Biochemist: The target is a DUF4309 domain-containing protein from Shimazuella: MEKICNGFHISSRFASTSLTTINTSHAAPNTKVVVSKHHQSHQQTIINIEKFASQGKTVNSENFGVHSKTEDIIKKWGKPDEGSDENWLYYSKRGMDIVAEKGKVVKIYSTDKSYYDITYKEVKRTLGKPIKEVKGQDGYYITYKAGKNTLEFGFYYNNEGTKPSTLAGLNVF

The starting minibinder is: MKKFKLKNLEVYASSGKDPEELREAIYEAYEEYEDREEFIEAVVELMKELLEEKGPGEAHVRLGKRRIRVRYDGEKFTVFVA

Backbone model:
């Protein structure tokens, strides 16, 4: 019980399932492939993720964020999913888990279709060096400061379980 | 020889309780159990142990699509597993 270190974050959710289609044609030598649009779209999504996180929000939290009142969330979005309580609101159809203390949001876990196929390499290329990286048994996590908030990305591993692959979800807190 | 992979997990424990202690215990339990449902039962017991040791409160664990909530009022546990 000598591990009092809080260096292991391990809070992430997966399952953004959006697929961006790449159209290709090879009927003639003049076929063009527009692969760079997917990278630009991912890059812009990552930039937006960081921008919203600096406000305590996610791309899919609307006007709610860290410090929001849970009663306001329930008024607007309705009853959370079964199994929710005053400290953990599940909104699976919105891709969100909301953690609260004393009626105020302290952390938002987010998935969204726009996260689909975003990779660890793309996040680091776009946002630079994270302040922390942690290899957990359940996934790979990197952390950035976003204003006064913290932005943590969680990644699936590749098939070998050795390297981070695609984005599973993220936390803002 | 695991029949299942440990998916990205989310752990919450009410104020005054360390979610990282629970997370580490879950990692250790994952090494001990081959069956997913036996593992989930072990996680429930770990959550009860945390709350017994640290006092009344609640803990939440999300394991992929599975959701586990344990609340302890100082006398009884209320457990929800979906």
């Amino acid at each position: 019980m000598e591990k009092i270190c809080n260096g292991f974050h391990i809070s992430s959710r997966f399952a953004s399932t959006s697929l961006t289609t790449i159209n290709t044609s090879h009927a003639a030598p003049n076929t063009k492939v527009v692969v760079s649009k997917h990278h630009q779209s991912h890059q812009q999504t990552i930039i937006n993720i960081e921008k919203f996180a600096s406000q305590g929000k996610t791309v899919n939290s609307e006007n709610f964020g860290v410090h929001s009142k849970t009663e306001d969330i329930i008024k607007k979005w309705g009853k959370p999913d079964e199994g929710s309580d005053e400290n953990w609101l599940y909104y699976s159809k919105r891709g969100m888990d909301i953690v609260a203390e004393k009626g105020k949001v302290v952390k938002i876990y987010s998935t969204d279709k726009s996260y689909y196929d975003i990779t660890y390499k793309e996040v680091k290329r776009t946002l630079g060096k994270p302040i922390k990286e942690v290899k957990g048994q359940d996934g790979y996590y990197i952390t950035y400061k976003a204003g006064k908030n913290t932005l943590e990305f969680g990644f699936y591993y590749n098939n070998e379980g050795t390297k981070p692959s695609t984005l599973a979800g993220l936390n803002v807190f | 020889m695991k029949k299942f992979k440990l998916k990205n997990l989310e752990v919450y424990a009410s104020s005054g309780k360390d979610p990282e202690e629970l997370r580490e215990a879950i990692y250790e339990a994952y090494e001990e159990y081959e069956d997913r449902e036996e593992f989930i039962e072990a996680v429930v017991e770990l959550m009860k142990e945390l709350l017994e040791e640290k006092g009344p409160g609640e803990a939440h664990v999300r394991l992929g699509k599975r959701r586990i909530r344990v609340r302890y009022d100082g006398e009884k546990f209320t457990v929800f597993v979906a």

Structural biologist: Every structure and outcome here is a computed view of the interface, and none is a laboratory measurement.

Biochemist: Binder Lys7, in a loop, only grazes target Asp138. What is the expected effect of K7Y on binding?

Structural biologist: It is expected to diminish binding greatly. The variant has no reliable pose, and the lysine's faint contact doesn't explain so large a loss. The starting design remains the parent.

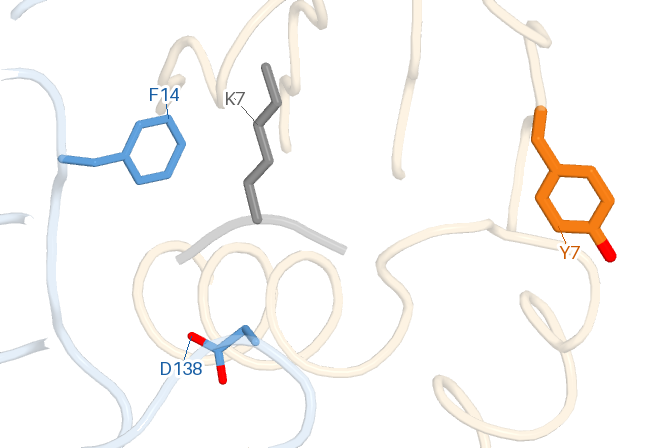
K7Y is shown near target Phe14 and Asp138, with the old side chain gray, the new one orange and target residues blue. These views use one predicted model apiece and draw its polar contacts as dashes; only those that persist from model to model count as bonds in the text.

Biochemist: Val11, on the binder's first strand, brushes target Lys107. What is the predicted consequence of V11Q?

Structural biologist: Decline, and a steep one. The binder can't be placed with confidence, so we keep valine. Its branched, nonpolar side chain suits a strand and may support the binder's own fold.

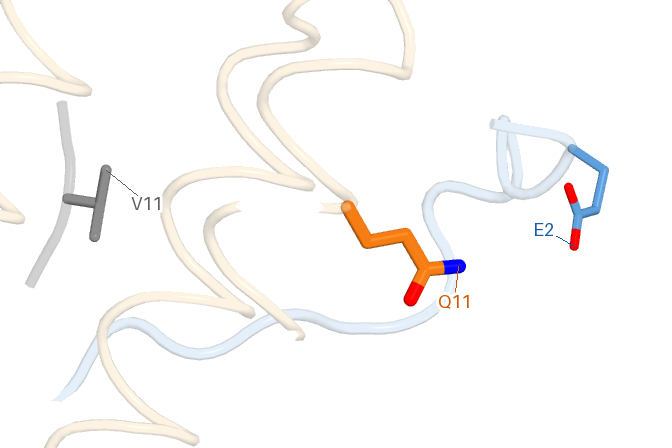
V11Q is shown with target Glu2.

Biochemist: Next door, binder Glu10 lightly touches target Tyr109 and Asn171. Would E10Q help or hurt?

Structural biologist: Help, by the prediction, and this becomes the parent. Gln10 packs against Tyr109 and hydrogen-bonds to Asn171, while the pose adjusts and binder Asn8 gains a hydrogen bond to Tyr109. A neutral amide is probably easier to bury here than a carboxylate, and it can donate hydrogen bonds as well as accept them.

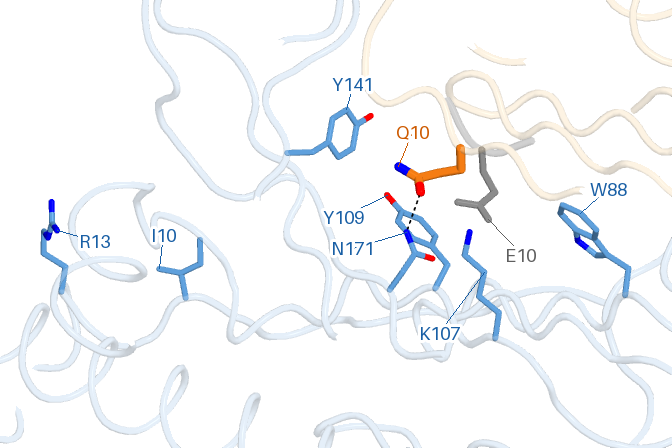
E10Q is shown among target Trp88, Lys107, Tyr109 and Asn171.

Biochemist: Phe80, on the binder's fourth strand, rests against target Gly83. Would you keep F80S or drop it?

Structural biologist: Either way; predicted binding hardly shifts. Serine makes no lasting target contact, which suggests the ring's packing adds little. The parent keeps Phe80.

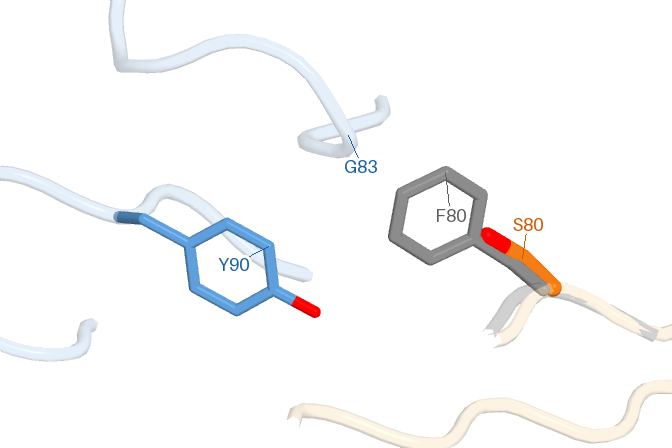
F80S is shown with target Gly83 and Tyr90.

Biochemist: Glu58, on the binder's second strand, packs against and hydrogen-bonds to target Asn87, and lies close to target Asp85. Is complex formation favoured or disfavoured by E58S?

Structural biologist: Favoured, as modelled, so E58S joins E10Q in the parent. Serine keeps the Asn87 hydrogen bond, and removing a negative charge beside Asp85 probably relieves repulsion.

The binder also resettles. Its Gln10 now packs against target Trp88 and its Tyr12 against Asn87, and its His60 hydrogen-bonds to Asp85. In exchange, binder Leu9 loses a backbone hydrogen bond to target Tyr141, and binder Arg69 loses a salt bridge to Asp85.

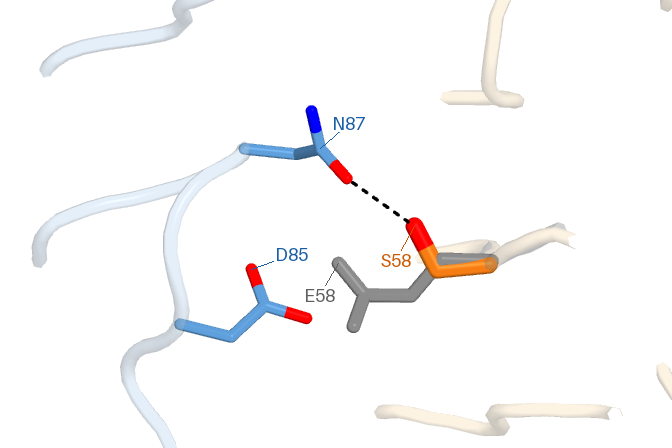
E58S is shown beside target Asp85 and Asn87.

Biochemist: Tyr27, on the binder's first helix, lies against target Leu19, Gly136, Gln137 and Asp138, and hydrogen-bonds to that aspartate. What should I expect from Y27V?

Structural biologist: Weaker predicted binding, so tyrosine stays. The pose moves, and valine touches only Gln137. It seems too short to span this patch, and it has no hydroxyl to offer Asp138.

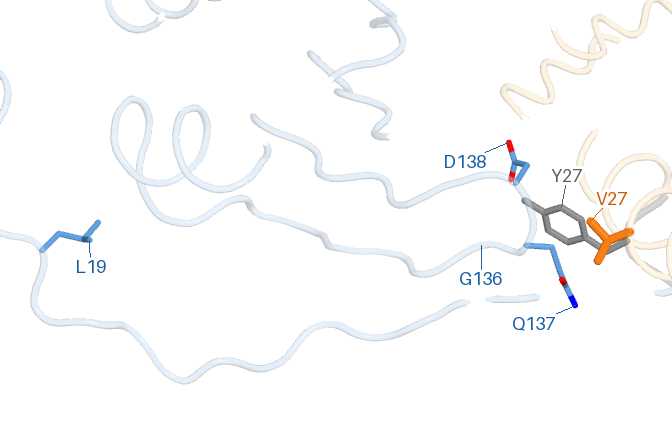
Y27V is shown with target Leu19, Gly136, Gln137 and Asp138.

Biochemist: In this parent, binder Val11 just reaches target Trp88 and Lys107. How would you sum up V11E?

Structural biologist: A large predicted decline, with no dependable pose. The nearby lysine doesn't rescue an acidic side chain. Glutamine and glutamate both fare badly, which suggests a need for something compact and nonpolar, though the target contacts alone don't show why. Valine stays.

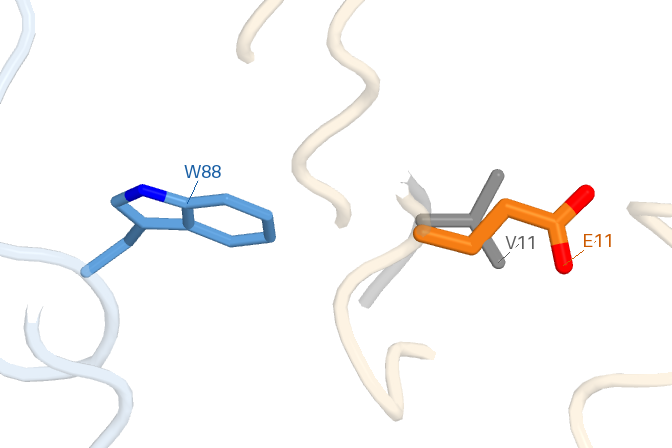
V11E is shown beside target Trp88.

Biochemist: Binder Lys7 now leans on target Tyr156. Does K7G help or hurt the interaction?

Structural biologist: It is predicted to hurt badly, and no convincing pose emerges, so lysine stays. Glycine removes the long side chain that can lie along the aromatic ring, and it may also make the loop too flexible.

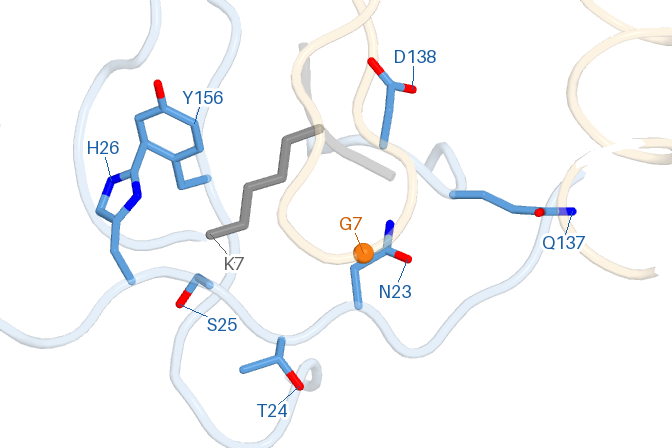
K7G is shown near target Gln137, Asp138 and Tyr156.

Biochemist: Tyr12, on the binder's first strand, packs against target Asn87, Trp88 and Val99 and hydrogen-bonds to Asn87. Keep Y12T or drop it?

Structural biologist: Drop it; computed binding suffers. Threonine still touches Trp88 and Val99 but loses Asn87. As the pose moves, binder Gln10 leaves Trp88, and binder Ser58 and His60 lose their hydrogen bonds to target Asn87 and Asp85, respectively.

His60 gains packing with target Tyr90, and binder Arg67 and Arg69 form salt bridges to target Asp97 and Asp85, but these apparently don't compensate. The tyrosine's reach probably helps seat its neighbours too.

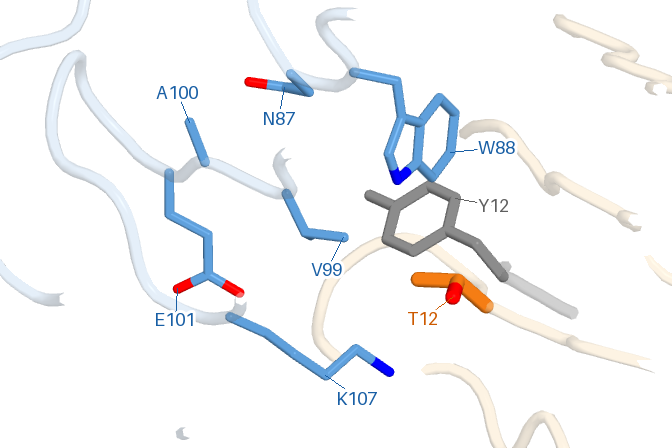
Y12T is shown with target Asn87, Trp88 and Val99.

Biochemist: Lys5, in a binder loop, has no consistent target contact. Does K5R favour or disfavour the complex?

Structural biologist: Neither, by the prediction. In a shifted pose, arginine hydrogen-bonds to the backbone of target Asn158 and packs against target Asn159. These contacts may be too exposed to repay the cost of ordering a flexible side chain. The parent keeps Lys5.

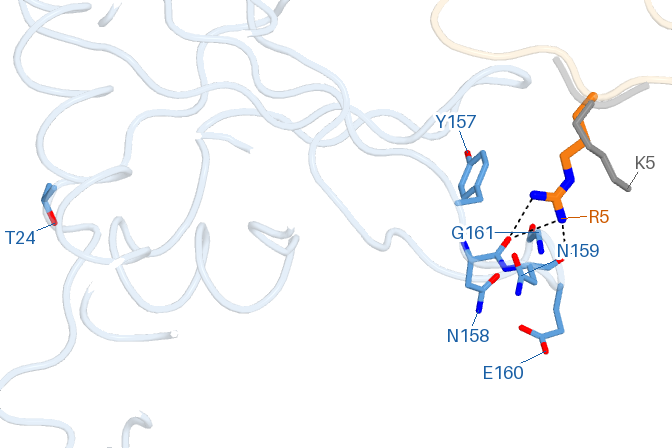
K5R is shown near target Asn158 and Asn159.

Biochemist: Binder Ser58 hydrogen-bonds to target Asn87. What effect is expected from S58R?

Structural biologist: It is expected to diminish binding, so serine stays. Arginine keeps that hydrogen bond and adds packing and a salt bridge with target Glu86, while the pose shifts. Those contacts don't explain the loss. Since serine outdoes both glutamate and arginine, small size may matter more here than complementary charge.

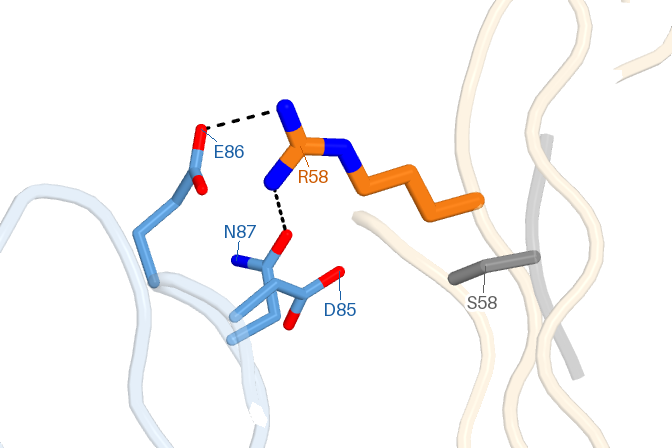
S58R is shown beside target Asp85, Glu86 and Asn87.

Biochemist: With binder Lys7 resting on target Tyr156 in the current parent, what is your word for K7Y here?

Structural biologist: Decline, again predicted to be severe and without a trustworthy pose. Neither a bulky ring nor glycine replaces lysine, so its slender shape or its charge may be important to this loop. The parent is unchanged.

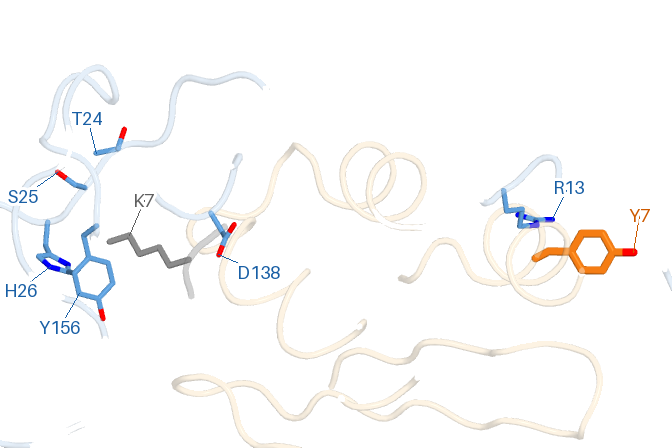
K7Y is shown near target Arg13, Asp138 and Tyr156.

Biochemist: Glu24, on the binder's first helix, contacts target Leu19. Would E24K help or hurt?

Structural biologist: Neither, really, as modelled. The pose shifts and lysine finds no stable partner, so the Leu19 contact from this position looks dispensable. We carry on with Glu24.

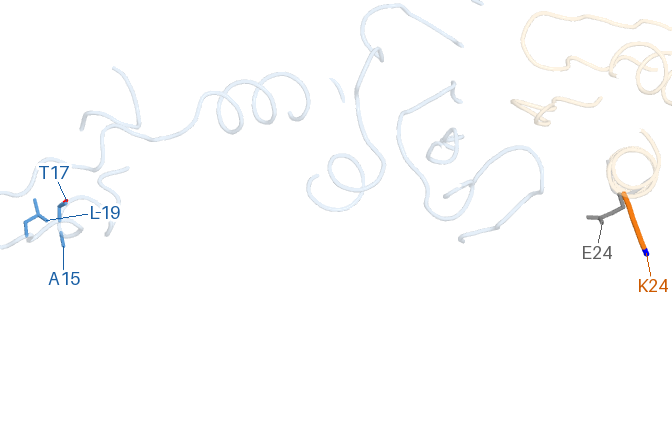
E24K is shown with target Ala15, Thr17 and Leu19.

Biochemist: Arg71, on the binder's third strand, forms salt bridges with target Asp85 and Glu86. Is R71Q a substitution to keep or drop?

Structural biologist: Either would do; expected binding is about the same, and Arg71 stays. Glutamine hydrogen-bonds to Asp85 in an adjusted pose. Salt bridges exposed to water often bring little net benefit, which may be why a neutral polar contact suffices.

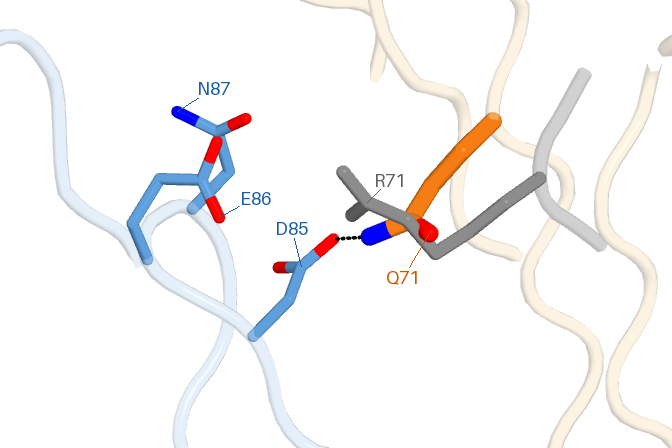
R71Q is shown with target Asp85, Glu86 and Asn87.

Biochemist: Ser15, in a binder loop, skims target Glu101. Is complex formation favoured by S15T?

Structural biologist: It is predicted to be essentially unaffected. The pose moves and threonine holds no regular contact, so this position seems peripheral. The parent retains serine.

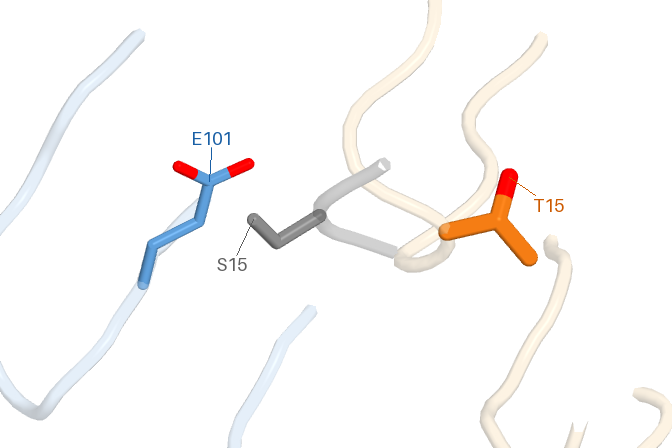
S15T is shown near target Glu101.

Biochemist: Glu49, on the binder's second helix, makes glancing contact with target Arg13 and Phe14. What is the expected effect of E49D?

Structural biologist: No real effect on predicted binding, so Glu49 stays. The pose shifts and the shorter aspartate keeps no steady hold on the target, but there is probably little to lose.

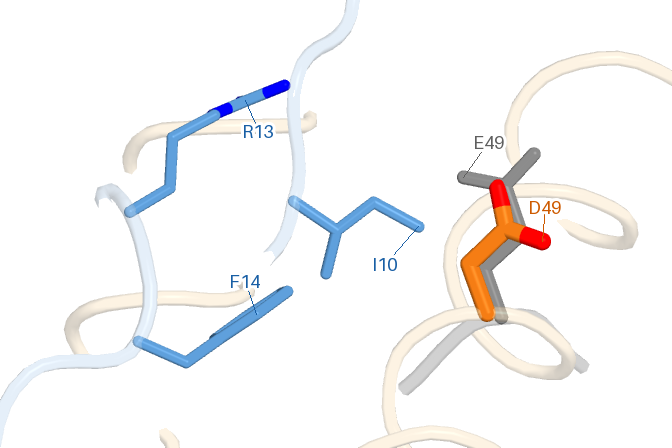
E49D is shown with target Ile10, Arg13 and Phe14.

Biochemist: Which design comes out best overall?

Structural biologist: The one carrying E10Q and E58S. It has a confidently modelled interface and is predicted to bind far better than the start: MKKFKLKNLQVYASSGKDPEELREAIYEAYEEYEDREEFIEAVVELMKELLEEKGPGSAHVRLGKRRIRVRYDGEKFTVFVA

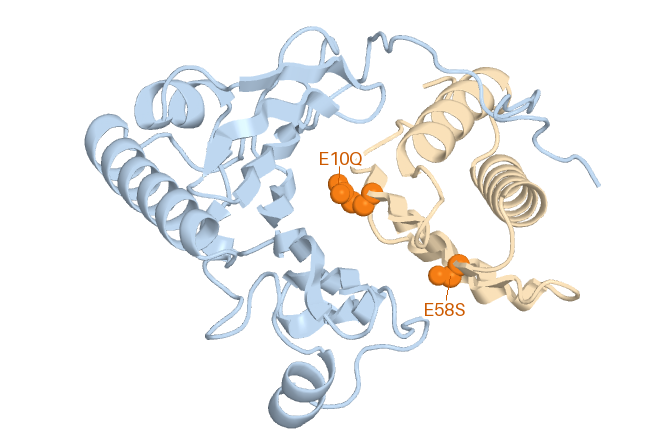
The final complex is shown with the target pale blue, the binder pale orange and the E10Q and E58S side chains as orange spheres.

Biochemist: So what does this target want from a binder?

Structural biologist: The predictions favour tyrosines at binder positions 12 and 27, the first across target Asn87, Trp88 and Val99, the second across target Leu19 and Gly136 to Asp138. They favour a neutral amide at position 10, facing target Tyr109 and Asn171, and a small, uncharged hydrogen-bonding residue at 58, facing Asn87. Binder Lys7 and Val11 are best retained despite their modest contacts.

They disfavour shrinking either tyrosine, long charged side chains at 58, tyrosine or glycine at 7, and glutamine or glutamate at 11. Binder positions 5, 15, 24, 49, 71 and 80 each tolerate the one substitution tried, and an extra hydrogen bond or salt bridge is no guarantee of better predicted binding.